Biochemist: The target is a TIGR02450 family Trp-rich protein: MNRLNPRKLLLSKWTAAHPQRREKHFLVTELFCDEEGTVLDIELQAVLTRRCQRLSWQTLQNDSEWRMGWR

The starting binder is a nanobody: QVQLQESGGGLVQAGGSLRLSCAASGNIYRIDAAGWYRQAPGKEREFVAGINDEGTLYADSVKGRFTISRDNAKNTVYLQMNSLKPEDTAVYYCAATLDGSAKQYWGQGTQVTVSS

This is the structural model for those sequences.
Amino acid sequence: MNRLNPRKLLLSKWTAAHPQRREKHFLVTELFCDEEGTVLDIELQAVLTRRCQRLSWQTLQNDSEWRMGWR
Amino acid sequence: QVQLQESGGGLVQAGGSLRLSCAASGNIYRIDAAGWYRQAPGKEREFVAGINDEGTLYADSVKGRFTISRDNAKNTVYLQMNSLKPEDTAVYYCAATLDGSAKQYWGQGTQVTVSS
């Protein structure tokens, strides 16, 4: 499990362990919080295609699917 | 109340340069992460450049031409835009997180128009 502080995820770099559609490298480009300031979701952007998806921030905790950095 | 204010936009000929500034005001201690985004008419907003404690990063379309930097004493983030192209025409927005919070604050935007 990746040990993450969700408040530090903005602009973090990520690599998919199992790339699809030739989308290997990703960037967290937005955070989405509740009214209390708790991070719920992130916007994750594929660097090559610029395709965006909105995911729970906890998705990045899964170290079998996501690795920190651009590898 | 925290506010971000962009400045430095305008009309410039292709090949020219502009420097955008984004000043954070209000009762703030520090900027944690900041980025520049842009939106052209009829297009989705796209990431341009970002800076955090780990360094800087850029969209491929601006690498080598744009430089993001910050002056922590002034709580200000800059985007130096060189070798501007008509494709860079857009409203440029600054966004930042402050004081350990994950909440992003957004500026009003500043228009950049690059004529050929």
């Amino acid at each position: 499990m990746n040990r993450l502080n969700p408040r530090k995820l903005l602009l973090s770099k990520w690599t998919a362990a199992h790339p699809q559609r030739r989308e290997k490298h990703f960037l967290v480009t937005e955070l989405f919080c509740d009214e209390e300031g708790t991070v719920l979701d992130i916007e994750l952007q594929a660097v090559l295609t610029r395709r965006c998806q909105r995911l729970s921030w906890q998705t990045l905790q899964n170290d079998s699917e996501w690795r920190m950095g651009w590898r | 109340q925290v506010q971000l204010q962009e400045s430095g936009g305008g009309l410039v000929q292709a090949g020219g340069s502009l420097r955008l500034s984004c000043a954070a005001s209000g009762n703030i201690y520090r900027i944690d992460a900041a980025g520049w985004y842009r939106q052209a008419p009829g297009k989705e907003r796209e990431f341009v450049a970002g800076i955090n404690d780990e360094g800087t990063l850029y969209a491929d379309s601006v690498k080598g031409r744009f430089t993001i930097s910050r002056d922590n004493a002034k709580n200000t983030v800059y985007l130096q835009m060189n070798s501007l192209k008509p494709e860079d025409t857009a409203v440029y927005y600054c966004a930042a997180t402050l004081d350990g919070s994950a909440k992003q604050y957004w500026g009003q935007g500043t228009q950049v128009t690059v004529s050929s």

Where do they meet?

Structural biologist: Mainly along the target's strands. Numbering runs sequentially along each chain, without an antibody scheme. The binder's Phe47, Asn52 and Leu57 cover a hydrophobic patch around target Leu11 and Leu27. Framework Tyr37 hydrogen-bonds to the backbone of target Thr29, while Arg45 and Glu46 form salt bridges with target Glu30 and Arg50, respectively. CDR3 reaches target Arg7, Leu10 and Leu31. All structures and effects on binding here are computed, not measured.

Biochemist: What happens in the first step, with Asn52Gly, Leu57Trp and Gln104Ile?

Structural biologist: In CDR2, Asn52 rests against target Leu11, and Leu57 against Leu11 and Leu27. In CDR3, Gln104 contacts target Leu10 and hydrogen-bonds to the Leu31 backbone. Predicted affinity decreases sharply, so the starting design stays. The mutant cannot be placed reliably on the target, and no mutation can be blamed individually.

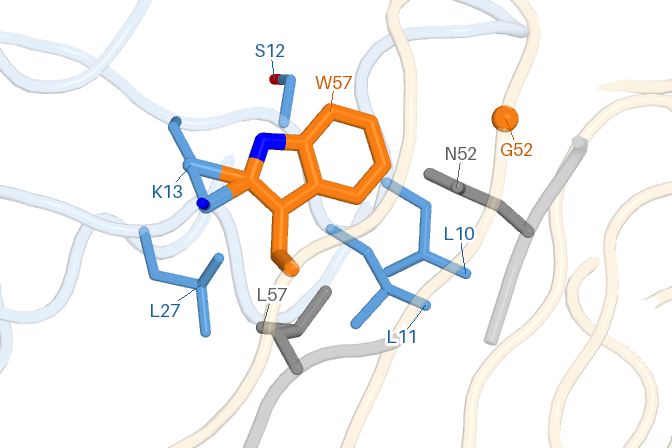
Leu57Trp and Asn52Gly, with old side chains in gray, new ones in orange, and target Leu10, Leu11, Ser12, Lys13 and Leu27 in blue. Each close-up shows one of several predicted models, with close polar atoms joined by dashes; the description keeps to bonds found in a majority of the models.

Biochemist: What about Leu57Val alone?

Structural biologist: This shortens the side chain lying against target Leu11 and Leu27. It scores far above the start and becomes the best design so far. Val57 keeps target Leu27 and trades Leu11 for Trp70, suggesting that a compact hydrophobic group fits this spot better.

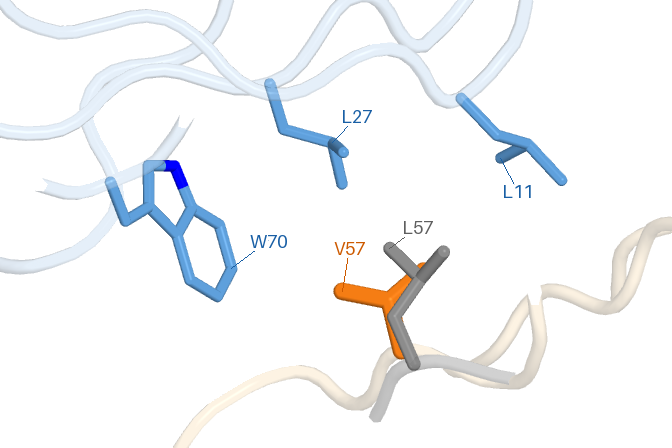
Leu57Val beside target Leu11, Leu27 and Trp70.

Biochemist: And adding Ser101Gly in CDR3?

Structural biologist: Ser101 has no lasting contact with the target. Predicted affinity increases, and the mutation is kept. Glycine has none either, so contacts don't explain the gain. It may let the loop bend more comfortably.

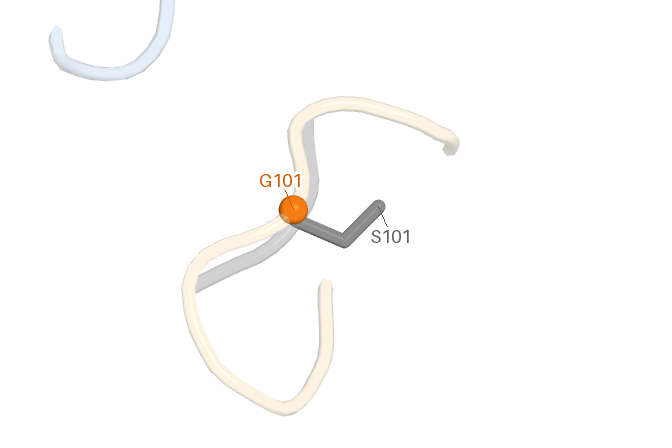
Ser101Gly, with no target residue near enough to draw.

Biochemist: Next door, how does Ala102Val fare?

Structural biologist: Ala102 sits against Arg7 in a target helix. The mutation is predicted to be very harmful, so alanine stays. Valine retains target Arg7 and also reaches Leu31, Cys33 and Val39. Touching more residues need not mean fitting better, and the branched side chain may crowd this part of the interface.

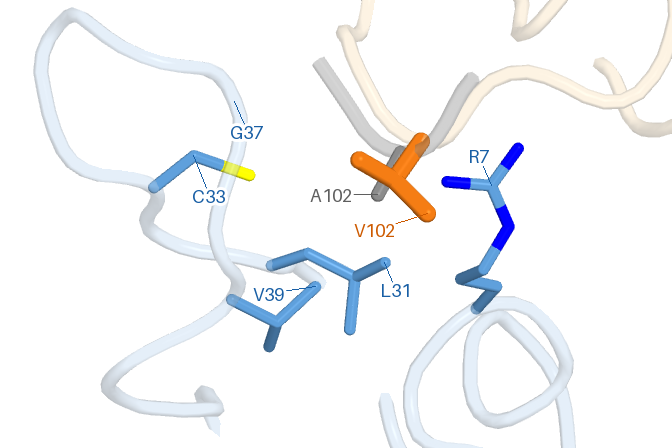
Ala102Val among target Arg7, Leu31, Cys33 and Val39.

Biochemist: What does Gly50Pro do in CDR2?

Structural biologist: Gly50 only grazes target Leu11. Predicted affinity is lower with proline, which is dropped. Pro50 leans on that leucine, but binder Phe47 loses it. Binder Tyr37 exchanges its hydrogen bond to target Thr29 for simple packing, binder Glu44 meets target Cys52, and binder Arg38 approaches the similarly charged target Arg50. The ring seems to shift how the framework sits.

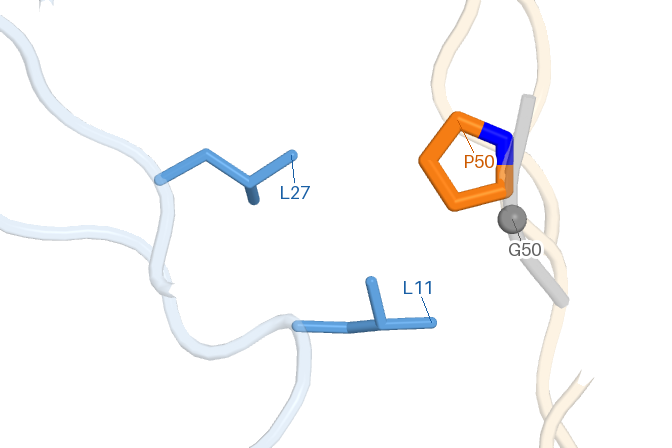
Gly50Pro near target Leu11 and Leu27.

Biochemist: Suppose Ala33Trp, Val57Ile and Gly100Asn come together.

Structural biologist: Ala33, in CDR1, brushes target Leu10 and Leu11. Val57 contacts target Leu27, and Gly100, in CDR3, just reaches target Arg7. The combination scores far below the best design so far and is discarded. No dependable binding arrangement emerges. Tryptophan might be too bulky, but its effect cannot be separated from the others.

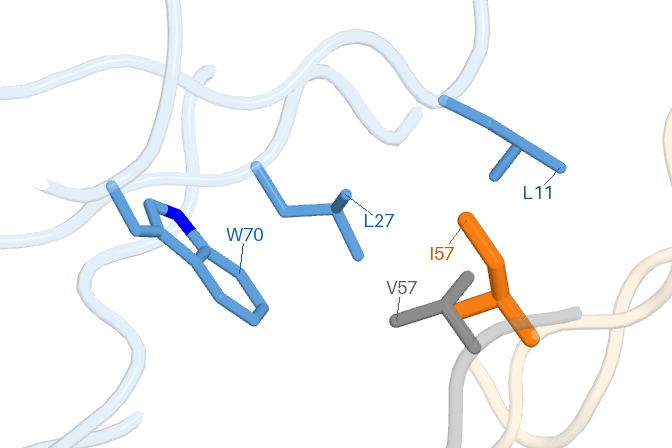
Val57Ile with target Leu11, Leu27 and Trp70.

Biochemist: How about Thr97Ala in CDR3?

Structural biologist: Thr97 makes marginal contact with target Leu10. The mutation is predicted to be harmless but offers no clear gain, so threonine remains. Alanine keeps the same faint contact, which suggests that threonine's hydroxyl and methyl groups contribute little here.

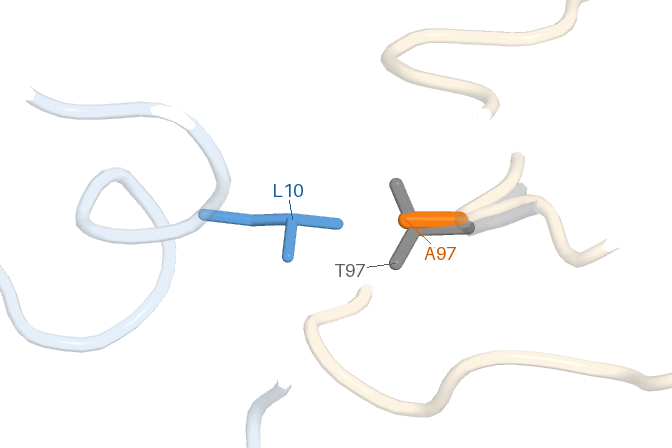
Thr97Ala next to target Leu10.

Biochemist: What follows from Gly100Asp?

Structural biologist: Gly100 lightly touches target Arg7. Predicted affinity decreases greatly, and glycine is retained. Despite its opposite charge, the aspartate forms no stable contact with that arginine, although binder Asp32 gains a salt bridge to target Lys8. The loop may depend on glycine's small size or backbone freedom.

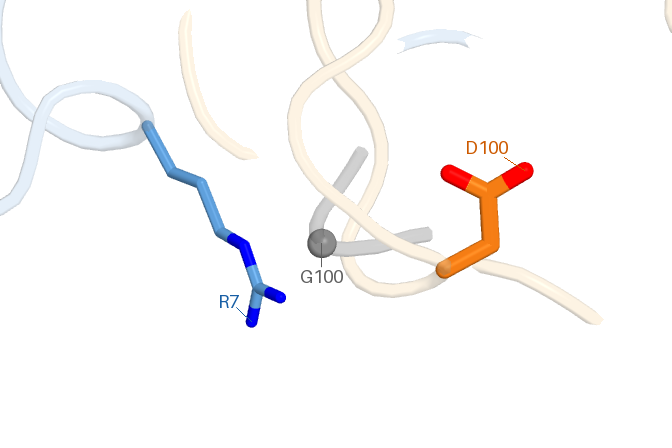
Gly100Asp near target Arg7.

Biochemist: And Ala33Pro in CDR1?

Structural biologist: Ala33 skims target Leu10 and Leu11. With proline, predicted affinity is much lower, so it is not kept. Pro33 lies more firmly against both leucines, so the contacts don't account for the loss. Proline restricts the backbone and removes its amide hydrogen, which could disturb the binder's local shape.

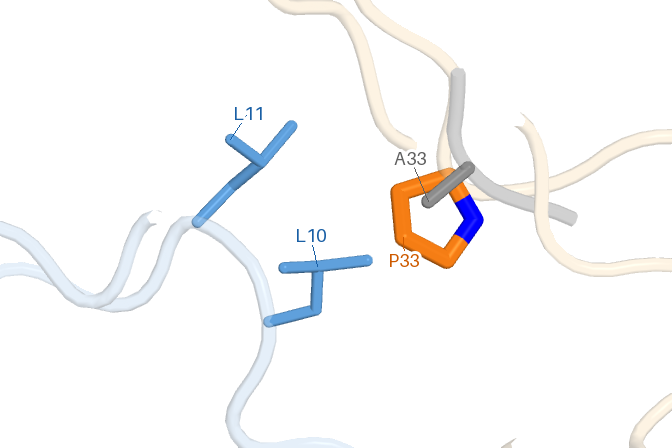
Ala33Pro beside target Leu10 and Leu11.

Biochemist: What about a step combining Ala33Leu, Ile51Val and Val57Ile?

Structural biologist: Ala33 is at the fringe of target Leu10 and Leu11, Ile51 in CDR2 grazes target Leu11, and Val57 rests on target Leu27. Together they are predicted to be very harmful, and none carries forward. Leu33 settles against target Leu10, Val51 still grazes target Leu11, and Ile57 contacts target Leu11 and Leu27. Binder Asn52 gains a hydrogen bond to the Leu11 backbone. Extra bulk at 33 or 57 may spoil the fit, but neither is isolated.

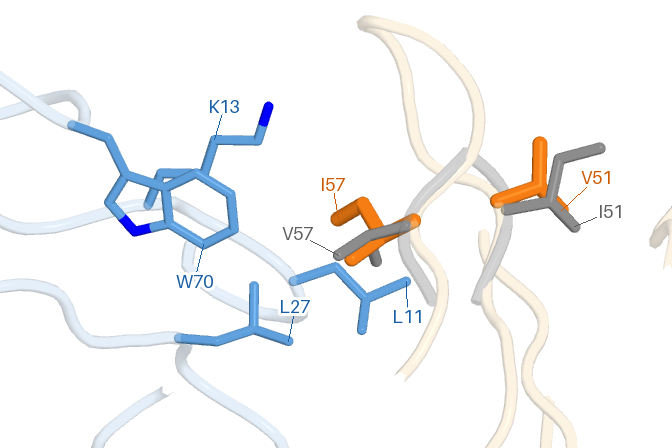
Val57Ile and Ile51Val with target Leu11, Lys13, Leu27 and Trp70.

Biochemist: How does Gly50Phe compare?

Structural biologist: This replaces the glycine just within reach of target Leu11. It scores far below the best design so far and is set aside. Its position on the target is uncertain. Since proline also loses here, there is probably little room for a side chain.

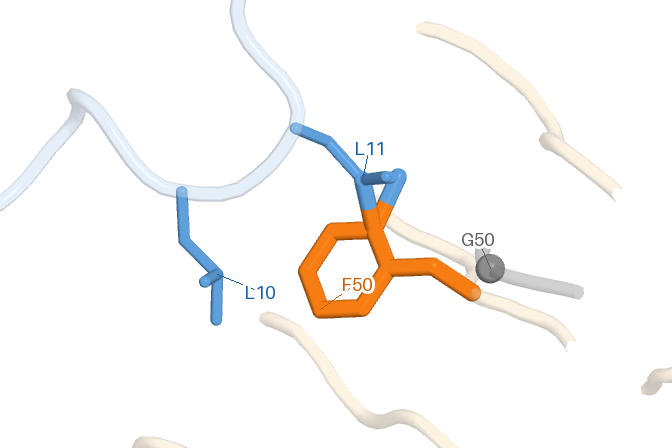
Gly50Phe near target Leu10 and Leu11.

Biochemist: And Gly100Ile?

Structural biologist: The glycine has only its glancing contact with target Arg7. Predicted affinity decreases, so Gly100 stays. Isoleucine touches that arginine just as lightly, and the salt bridge between binder Asp32 and target Lys8 appears again. Both an acidic and a hydrophobic replacement lose, which points to a loop shape that prefers glycine.

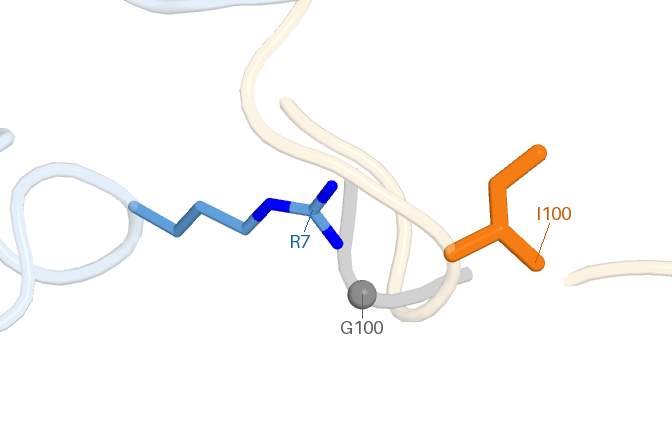
Gly100Ile beside target Arg7.

Biochemist: What does Gln104Lys change?

Structural biologist: Gln104 lies against target Leu10 and hydrogen-bonds to the Leu31 backbone. Predicted affinity is far lower, and glutamine is retained. Lysine instead bonds to the target's Thr29 backbone and pairs with its Glu30. Binder Tyr37 and Arg45 lose those very interactions, and binder Phe47 loses Thr29. Meanwhile, binder Ala33 gains packing with target Leu10, and binder Asn52 bonds to the Leu10 and Leu11 backbones. Lysine appears to compete with the framework for its partners, at a cost those gains don't cover.

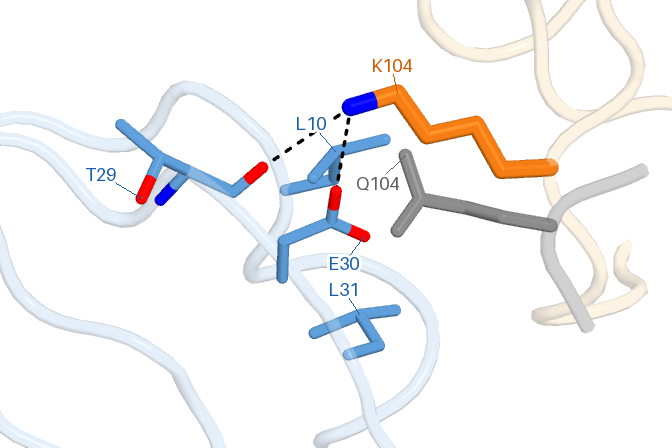
Gln104Lys among target Leu10, Thr29, Glu30 and Leu31.

Biochemist: Suppose Asp32Arg, Asp99Tyr and Lys103Arg are combined.

Structural biologist: Neither Asp32 in CDR1 nor Asp99 in CDR3 contacts the target consistently, and Lys103 in CDR3 only brushes target Cys33. Predicted affinity is higher, making this the best design so far. Arg32 lies along target Arg7 and hydrogen-bonds to its backbone, while Arg103 bonds to the backbones of target Asp34 and Glu35. Tyr99 finds no regular partner. Binder Ala33 now presses against target Leu10, and binder Asn52 bonds to that residue's backbone. The arginines plausibly help as long hydrogen-bond donors, though the credit belongs to the set.

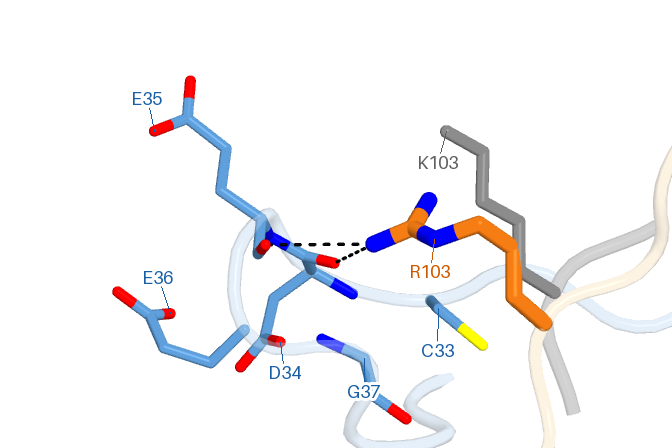
Lys103Arg alongside target Cys33, Asp34, Glu35, Glu36 and Gly37.

Biochemist: On that design, what does Ile28Val do?

Structural biologist: Ile28, in CDR1, has no persistent target contact. Predicted affinity is essentially unchanged, and isoleucine stays. Valine doesn't engage the target either, so the missing methyl group probably matters little.

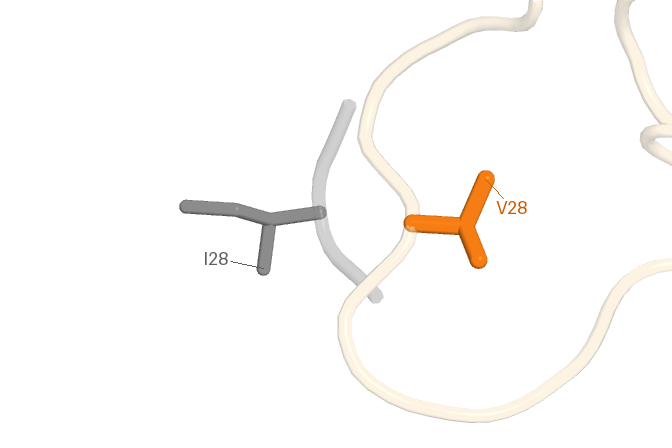
Ile28Val, with no target residue within drawing range.

Biochemist: How about Thr97Val, Arg103Thr and Gln104Glu?

Structural biologist: Thr97 now skims target Leu10 and Leu31, and Arg103 bonds to the target backbone at Asp34 and Glu35. Gln104 contacts target Leu10 and bonds to the Leu31 backbone. Predicted affinity decreases steeply, and the set is rejected. The modelled complex is too uncertain to read contacts from. Threonine may be too short to replace arginine, and glutamate may be repelled by target Glu30, but neither idea is tested separately.

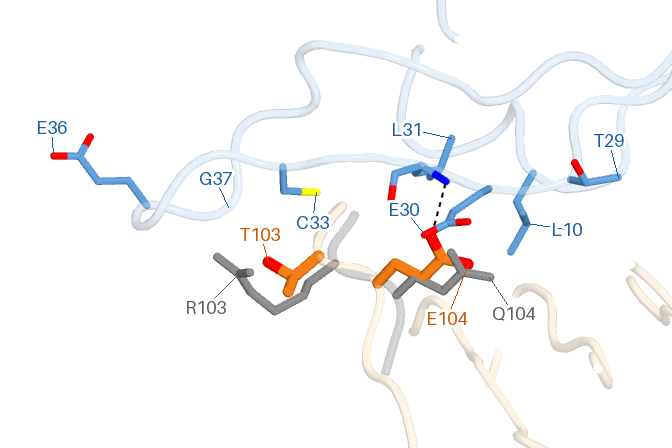
Gln104Glu and Arg103Thr near target Leu10, Glu30, Leu31, Cys33 and Glu36.

Biochemist: And Tyr29Arg in CDR1?

Structural biologist: Tyr29 makes no sustained contact with the target. The mutant scores about level with the best design so far and is not adopted. Arginine also finds no steady partner, consistent with a position outside the interface.

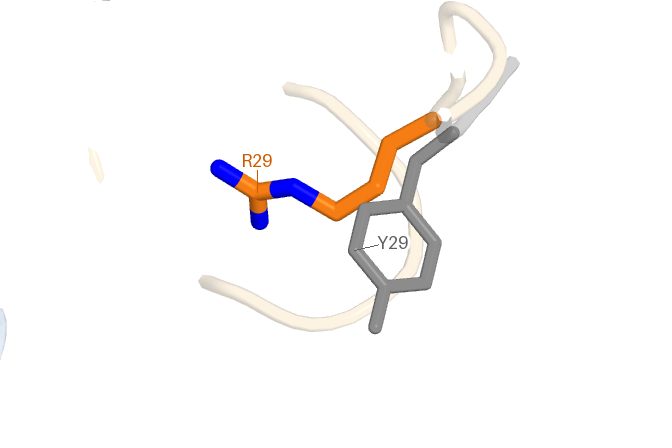
Tyr29Arg, with no target residue close enough to show.

Biochemist: Which design is best overall?

Structural biologist: The one carrying Asp32Arg, Leu57Val, Asp99Tyr, Ser101Gly and Lys103Arg: QVQLQESGGGLVQAGGSLRLSCAASGNIYRIRAAGWYRQAPGKEREFVAGINDEGTVYADSVKGRFTISRDNAKNTVYLQMNSLKPEDTAVYYCAATLYGGARQYWGQGTQVTVSS

Its predicted affinity is far higher than the starting design's, and its interface is modelled with confidence.

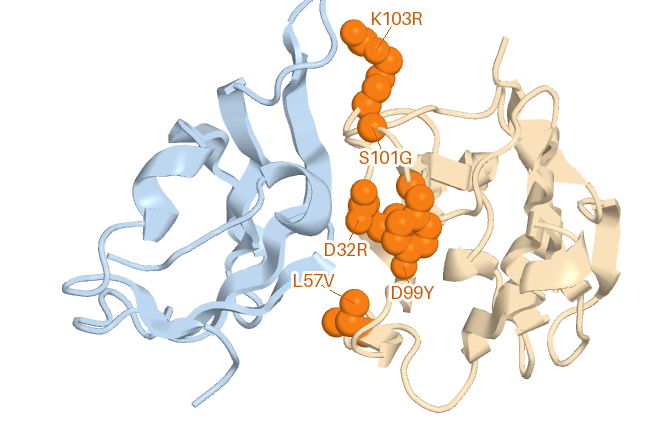
The final complex, with the target in pale blue, the binder in pale orange and side chains that differ from the start as orange spheres.

Biochemist: So what does this target want from a binder?

Structural biologist: The predictions favor a closely fitted hydrophobic patch surrounded by polar contacts. Binder Phe47 supplies an aromatic ring over target Leu11, Leu27 and Thr29, and a compact valine at 57 meets target Leu27 and Trp70. In the framework, Arg45 and Glu46 complement the charges of target Glu30 and Arg50, with binder Trp106 also resting against Glu30.

The favored design also hydrogen-bonds to the target's backbone, from binder Arg32 to Arg7, Tyr37 to Thr29, Asn52 to Leu10, Arg103 to Asp34 and Glu35, and Gln104 to Leu31. Arg32 and Arg103 are supported only as a set with Tyr99, and the framework's role is inferred from contacts alone.

Elsewhere in the binder, the predictions favor small residues: glycine at 50, 100 and 101, and alanine at 33 and 102. They argue against proline at 33 or 50, larger side chains at 50, 100 or 102, and a lysine at 104 that takes over the framework's partners. Added contacts seem to help only when the existing fit can accommodate them.